# Side-chain swaps in a minibinder against pseudoazurin

The target was pseudoazurin, a copper-containing electron carrier from Alphaproteobacteria: MLTKLMMTAALALTATLAQAETIEVHMLNKGEAGAMVFEPAFVAAQPGDVIHFIPTDKGHNVEAIEGMVPDGVEGFKSKINAEFELTVDAEGVYGIKCTPHYAMGMVALIQVGAPVNLDEAEAVRQRGKAQARMADLIAQVE

The starting design was a minibinder of 66 residues: MPIEEMNLDEFLAYLRQQDNPEARLILEFYDEMYAARVGRFSEAERAELAEDLRAPYRYWLKYGNQ

In silico complex, binder last:
């Protein structure tokens, strides 16, 4: 007598609570991409994440690039040498510069969920070496 | 002369006399990006470049030298 064992494969959907992540970004005089860098320079984040900018080297800050934040997000500009935490709630891309080192290419790009403002961000005129560096970061947006 | 009154050539010459890491990084950036083609720049382009080079040094004098 063969007993038919009906195994109902119950897919246990374990709903893990989504936790806001803190993502560290270092401000450096010299890194893998050369002089005056944020590391990492490209950050993939989710709504509610915190980007923690760490002044590992002196002389740097964090400023929103005008025209490169989602609608409704206010611009920001941290003090030189300060740690800075940015909570990213709005979906889109956030273009970041170091104020004094912008033309030297000190930029970052944060993608938070869907890149809803990418066309606007891509249209922004960059300064000096930031043009090539930002183009490379924008190319990483999915 | 205050750095804000220096034109591009004057500021580059000034930086070459400085013995600090910020001046060296700015000069390396200039040499990499502009030195070969700056002879073709308009006066407006030269003024814009001069400000791009002065800004990091101005900040370094205020915040980075301490």
């Amino acid at each position: 007598m063969l007993t038919k064992l009906m195994m109902t494969a119950a897919l246990a959907l374990t709903a893990t609570l989504a936790q806001a992540e803190t993502i560290e970004v270092h401000m450096l005089n010299k890194g893998e991409a050369g002089a005056m860098v944020f590391e990492p320079a490209f950050v993939a984040a989710q709504p509610g994440d915190v980007i923690h900018f760490i002044p590992t080297d002196k002389g740097h800050n964090v400023e929103a690039i005008e025209g490169m934040v989602p609608d409704g997000v206010e611009g920001f500009k941290s003090k030189i040498n300060a740690e800075f935490e940015l909570t990213v709630d709005a979906e889109g891309v956030y273009g970041i510069k170091c104020t004094p080192h912008y033309a030297m290419g000190m930029v970052a790009l944060i993608q938070v969920g869907a890149p809803v403002n990418l066309d606007e961000a891509e249209a922004v005129r960059q300064r000096g070496k930031a043009q090539a560096r930002m183009a490379d970061l924008i190319a990483q947006v999915e | 002369m205050p750095i804000e009154e220096m034109n591009l050539d004057e500021f580059l010459a000034y930086l070459r006399q400085q013995d600090n890491p910020e001046a060296r990084l700015i000069l390396e950036f200039y040499d990499e990006m502009y030195a070969a083609r700056v002879g073709r720049f308009s006066e407006a382009e030269r003024a814009e470049l001069a400000e791009d080079l002065r800004a990091p040094y101005r900040y370094w004098l205020k915040y980075g030298n301490q």

The site centred on the target's T99, P100, H101, A103 and M104, a stretch running from a loop into a helix. Nearby lay its hydrophobic M36 and I80 and its basic R125, R127 and K129. The binder's second helix faced M36, H101, M104 and K129, while its third reached from the two arginines across to P100 and I80.

All structures and outcomes here were computed rather than measured, so every statement about binding is a prediction from a modelled interface. Each mutant was compared with the baseline, the best design up to that point.

## 1. F29G

F29G was a far poorer predicted binder than the start. In the binder's second helix, F29 had rested against the target's A103 and M104, whereas glycine made no lasting contact. Removing the ring probably left this hydrophobic patch uncovered, and glycine may also have loosened the helix.

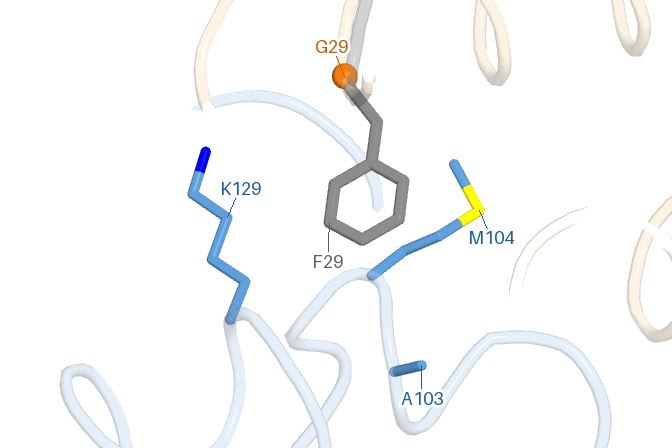
F29G is shown with the old side chain in gray, the new residue in orange and the target's A103, M104 and K129 in blue. Throughout, dashed lines are the polar contacts of just the one model drawn; the text goes by what most predictions agree on, which may be fewer bonds.

## 2. M33R

Predicted affinity was lower with M33R. Like the methionine, this second-helix arginine lay against the target's K129, and it added a hydrogen bond to the backbone of G128. The binder's F29 also reached K129, but its E32 lost a salt bridge to that lysine. Placing a positive charge beside a basic patch may have cost more than the new contacts returned.

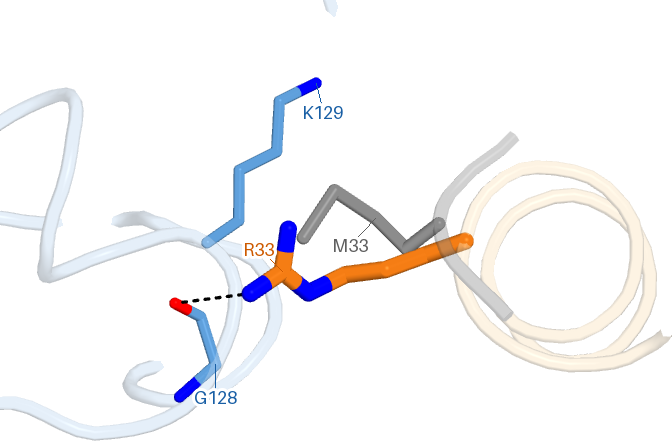
M33R is shown beside the target's G128 and K129.

## 3. D52T

D52T scored far below the baseline, which remained the starting design. In the third helix, D52 had touched the target's A103 and formed a salt bridge with R127; threonine kept only the A103 contact. The binder shifted, bringing its L25 against the target's N29 and breaking the bridge from its E48 to the target's R125. The aspartate's charge seemed to help hold this helix in place.

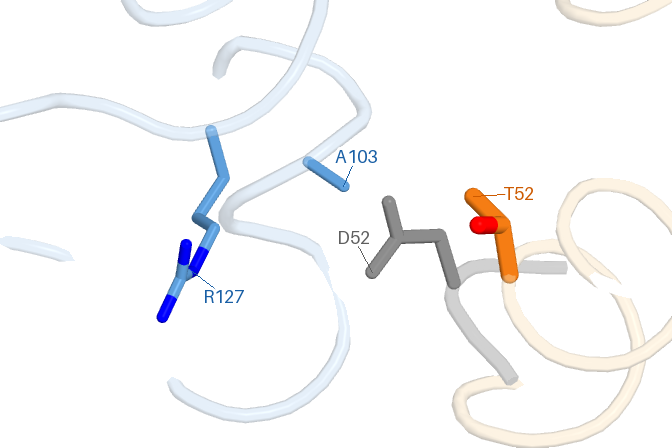
D52T is shown with the target's A103 and R127.

## 4. A55T+Y59W

A55T+Y59W was predicted to be beneficial and became the baseline. Both swaps lay in the third helix. A55 had only grazed the target's P100, while the larger threonine settled against it. W59 covered the target's I80, T99 and P100, as tyrosine had, and the binder's F29 gained contact with the target's K129. Fuller packing around the proline was a plausible explanation, though this mutant alone could not apportion the credit.

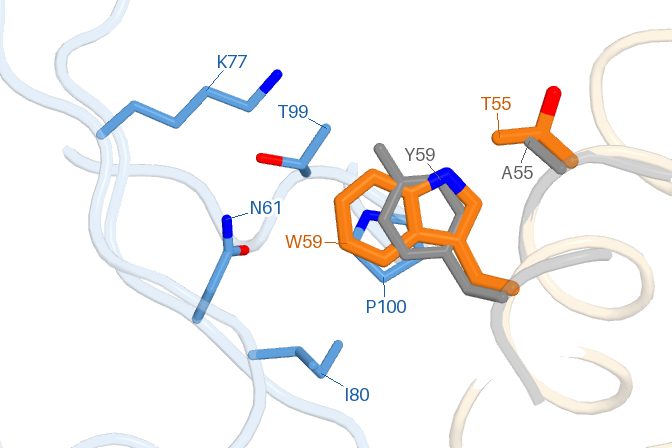
A55T+Y59W is shown near the target's K77, I80, T99 and P100.

## 5. E22Q+E28Y

E22Q+E28Y, both in the second helix, was expected to hurt considerably. The binder's E22 had hydrogen-bonded to the target's H101, which glutamine hardly reached. E28 had only brushed the target's K30, and tyrosine found no stable partner. The binder's L25 also replaced its I26 against the target's M104. The lost hydrogen bond was the likeliest cause, but neither swap was tested alone.

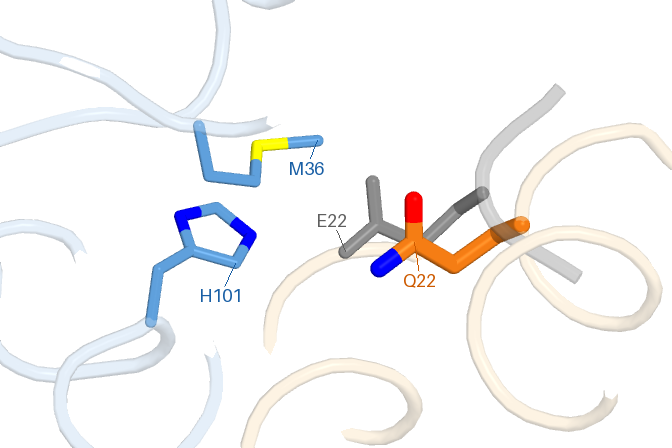
E22Q is shown beside the target's M36 and H101.

## 6. F29R+Y63R

With F29R+Y63R, predicted affinity was much lower. The binder's R29 lay against the target's A35 and M104 and hydrogen-bonded to their backbones, but it gave up A103 and K129 and came close to the positive R133. In the third helix, R63 retained tyrosine's contact with the target's I80.

Elsewhere the binder's P56 gained packing, its I26 and E48 lost some, and its E32 lost the salt bridge. Charge repulsion and the missing phenyl ring could account for the result, although R63 may have contributed.

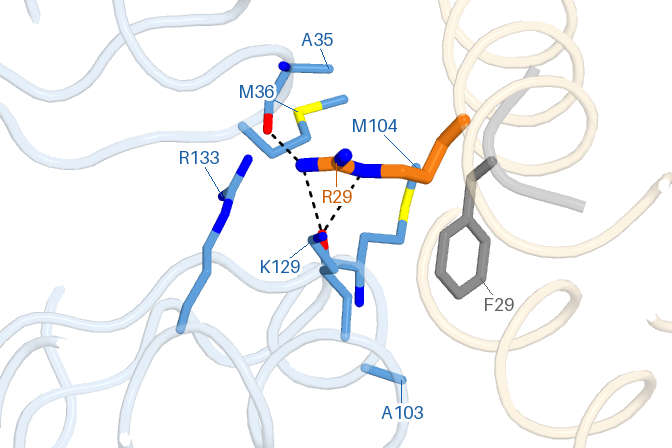
F29R is shown among the target's A35, A103, M104, K129 and R133.

## 7. E22N+F29M

E22N+F29M was predicted to be deleterious. The shorter N22 lost the hydrogen bond to the target's H101 and merely skimmed M36. The binder's M29 still met the target's M104 and K129, but no longer A103. Either loss could have mattered, since asparagine lacks glutamate's reach and charge, and methionine lacks a ring's broad face.

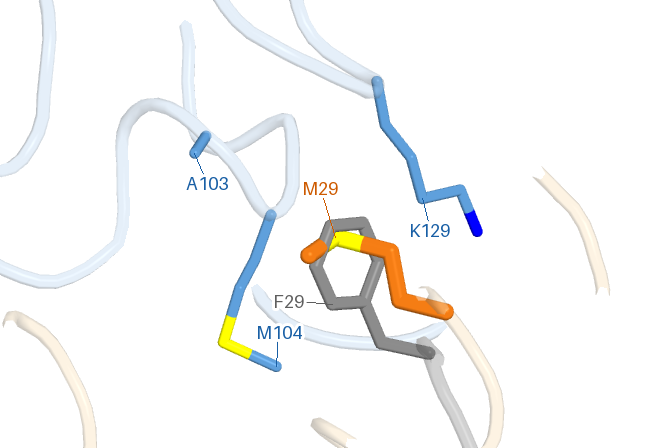
F29M is shown with the target's A103, M104 and K129.

## 8. F29I

F29I scored far below the baseline. The binder could not be placed reliably on the target, so there were no new contacts to explain the result. Conceivably, a short, β-branched side chain could not span the target's A103, M104 and K129 as phenylalanine had.

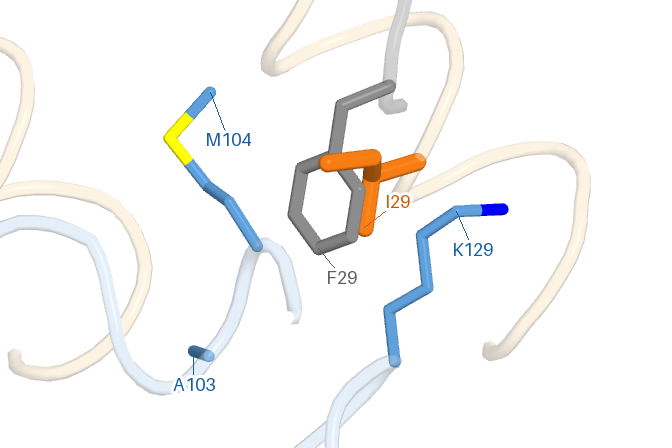
F29I is shown near the target's A103, M104 and K129.

## 9. W59Y

W59Y gave a better predicted binder and was carried forward. The restored tyrosine touched the same target residues as tryptophan, I80, T99 and P100, while the binder's F29 lost contact with the target's K129. These contacts did not explain the gain, though the smaller ring may have fitted more comfortably.

The new baseline differed from the start only by A55T. That isolated the threonine as the helpful swap in the earlier pair.

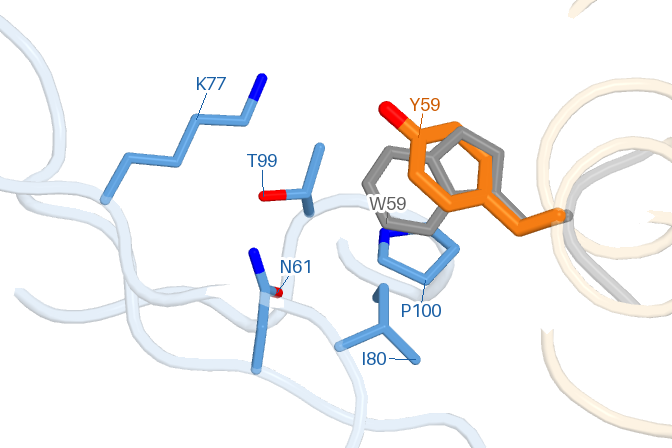
W59Y is shown beside the target's K77, I80, T99 and P100.

## 10. F11L

Predicted affinity was higher with F11L, which joined A55T in the baseline. Position 11 lay in the first helix, where neither side chain made sustained contact with the target. The binder's F29 did regain its contact with the target's K129. Any benefit was presumably indirect, perhaps through a change in how the binder's helices packed together.

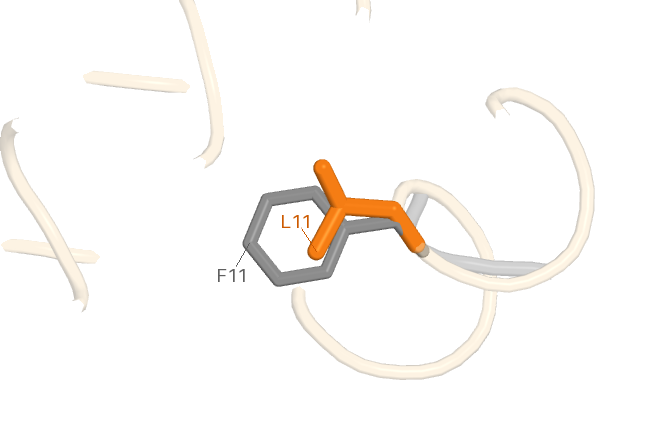
F11L is shown with no target residue close enough to be drawn.

## 11. E22L+Y34P

E22L+Y34P was predicted to be strongly deleterious. The binder's E22 had both leaned on and hydrogen-bonded to the target's H101, whereas leucine only grazed H101 and M36. Y34 had lightly touched the target's G128, and proline made no lasting contact. The binder's L25 and M33 also came away from the target's M36 and K129, respectively. Proline may have distorted the second helix, compounding the loss of the hydrogen bond.

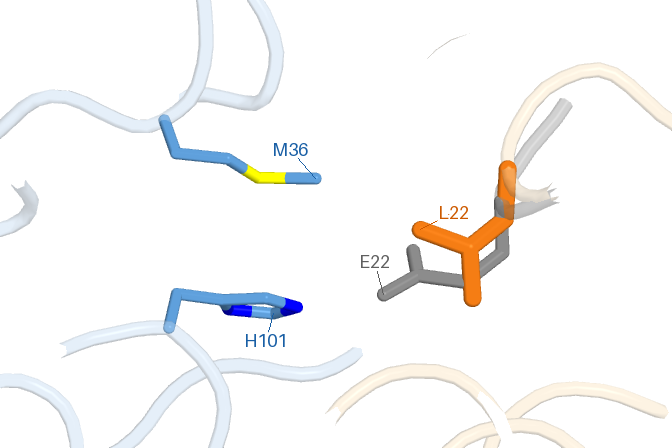
E22L is shown with the target's M36 and H101.

## 12. Y59L

Y59L was expected to hurt badly. Tyrosine had stretched across the target's I80, T99 and P100, but leucine reached only P100. Hydrophobic character alone was apparently insufficient at a position that had to span two target loops.

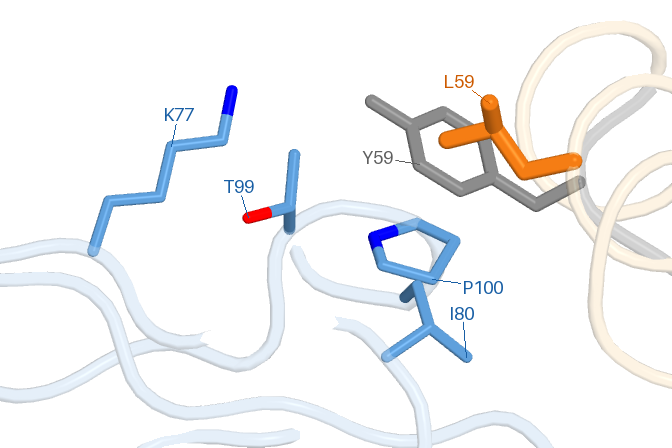
Y59L is shown near the target's K77, I80, T99 and P100.

## 13. D52T

On the current baseline, D52T again made a far poorer predicted binder. This time threonine hydrogen-bonded to the target's R127, but the salt bridge and the packing against A103 were gone. The binder's F29 also lost the target's K129. A neutral hydrogen bond seemed a poor substitute for the charge pair.

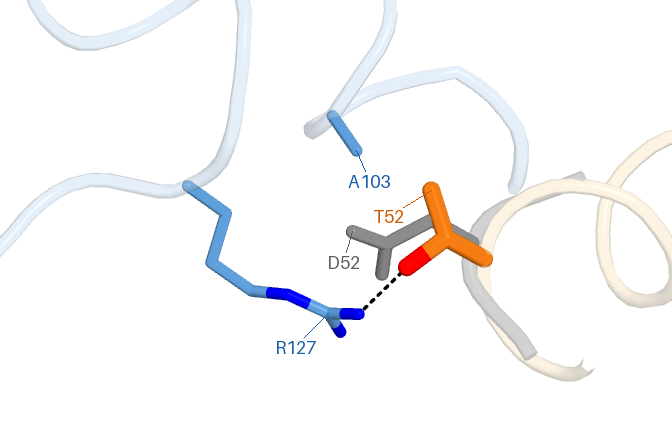
D52T is shown beside the target's A103 and R127.

## 14. Y59L+Y63M

Y59L+Y63M scored far below the baseline. Both tyrosines had rested on the target's I80, and without them the binder sat differently. L59 moved to the target's N29, M36 and H101, and the binder's M63 also met M36. Its E22 and L25 lost their respective interactions with H101 and M36. The rearrangement suggested that the tyrosines had helped to orient the third helix.

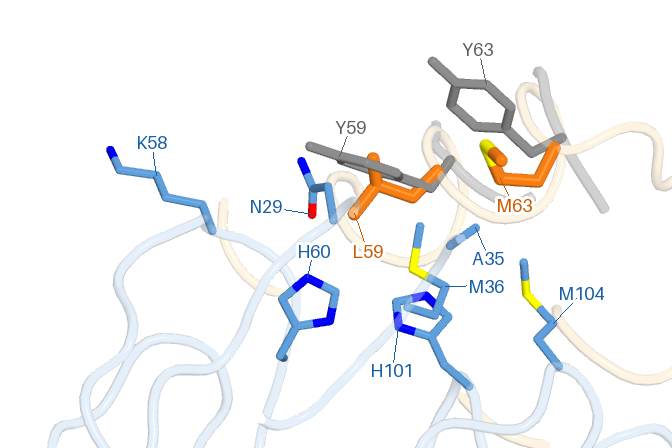
Y59L+Y63M is shown with the old binder laid onto the new pose, near the target's N29, M36 and H101.

## 15. Y59M

Y59M lowered predicted affinity. Methionine retained the target's I80 and P100 but lost T99. The penalty was smaller than with leucine, plausibly because the longer chain still reached both loops, although without tyrosine's flat packing surface.

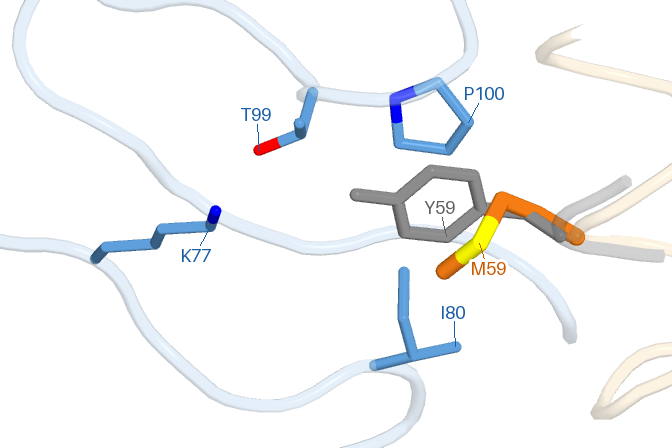
Y59M is shown with the target's K77, I80, T99 and P100.

## 16. M33R+D52L

M33R+D52L was predicted to be highly deleterious. R33 traded methionine's contact with the target's K129 for packing and a backbone hydrogen bond at G128. L52 kept the target's A103 but could not form the salt bridge with R127.

New contacts from the binder's L25, E28 and Q66 to the target's N29, K30 and K58, respectively, did not compensate. Both swaps probably contributed, given the earlier results at these positions.

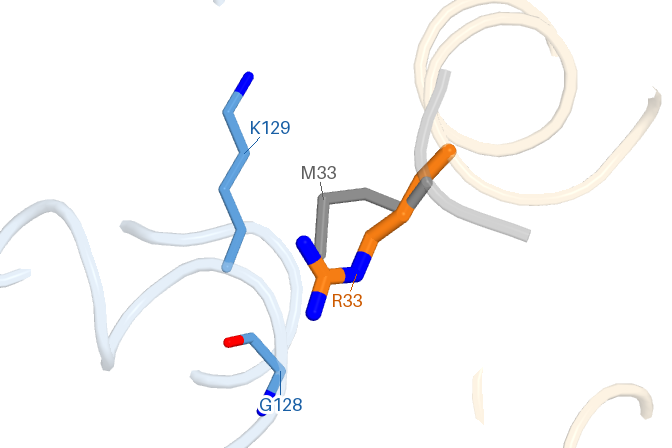
M33R is shown near the target's G128 and K129.

## The final design and what the target favors

The best design carried F11L+A55T and was a far better predicted binder than the start, with a confidently modelled interface: MPIEEMNLDELLAYLRQQDNPEARLILEFYDEMYAARVGRFSEAERAELAEDLRTPYRYWLKYGNQ

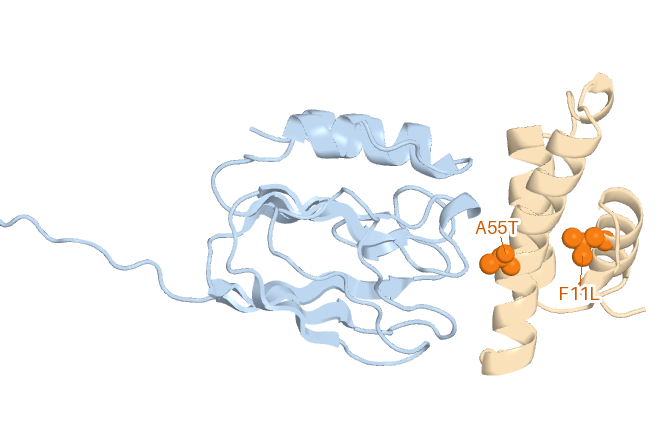
The final complex is shown with the target in pale blue, the binder in pale orange and the side chains changed by F11L+A55T as orange spheres.

The predictions favored two aromatic anchors on the binder: phenylalanine at 29, over the target's A103, M104 and K129, and tyrosine at 59, across its I80, T99 and P100. They also favored aspartate at 52, paired with the target's R127. Glutamate at 22, hydrogen-bonded to the target's H101, appeared preferable too, although it was only ever replaced alongside another swap.

Around these, the binder's L25, I26, M33, P56 and Y63 supplied hydrophobic packing, while its E32 and E48 paired with the target's K129 and R127. Threonine at 55 and leucine at 11 were both expected to help. T55 may have acted through the target's P100, though that contact was not a steady feature of the final model, and L11 lay away from the interface.

The predictions argued against non-aromatic side chains at binder positions 29 and 59, tryptophan in place of Y59, removal of the charge at 52, and arginine near the target's basic residues. Proline in the second helix was also suspect. Extra hydrogen bonds did not rescue mutants that had given up an aromatic anchor or a salt bridge.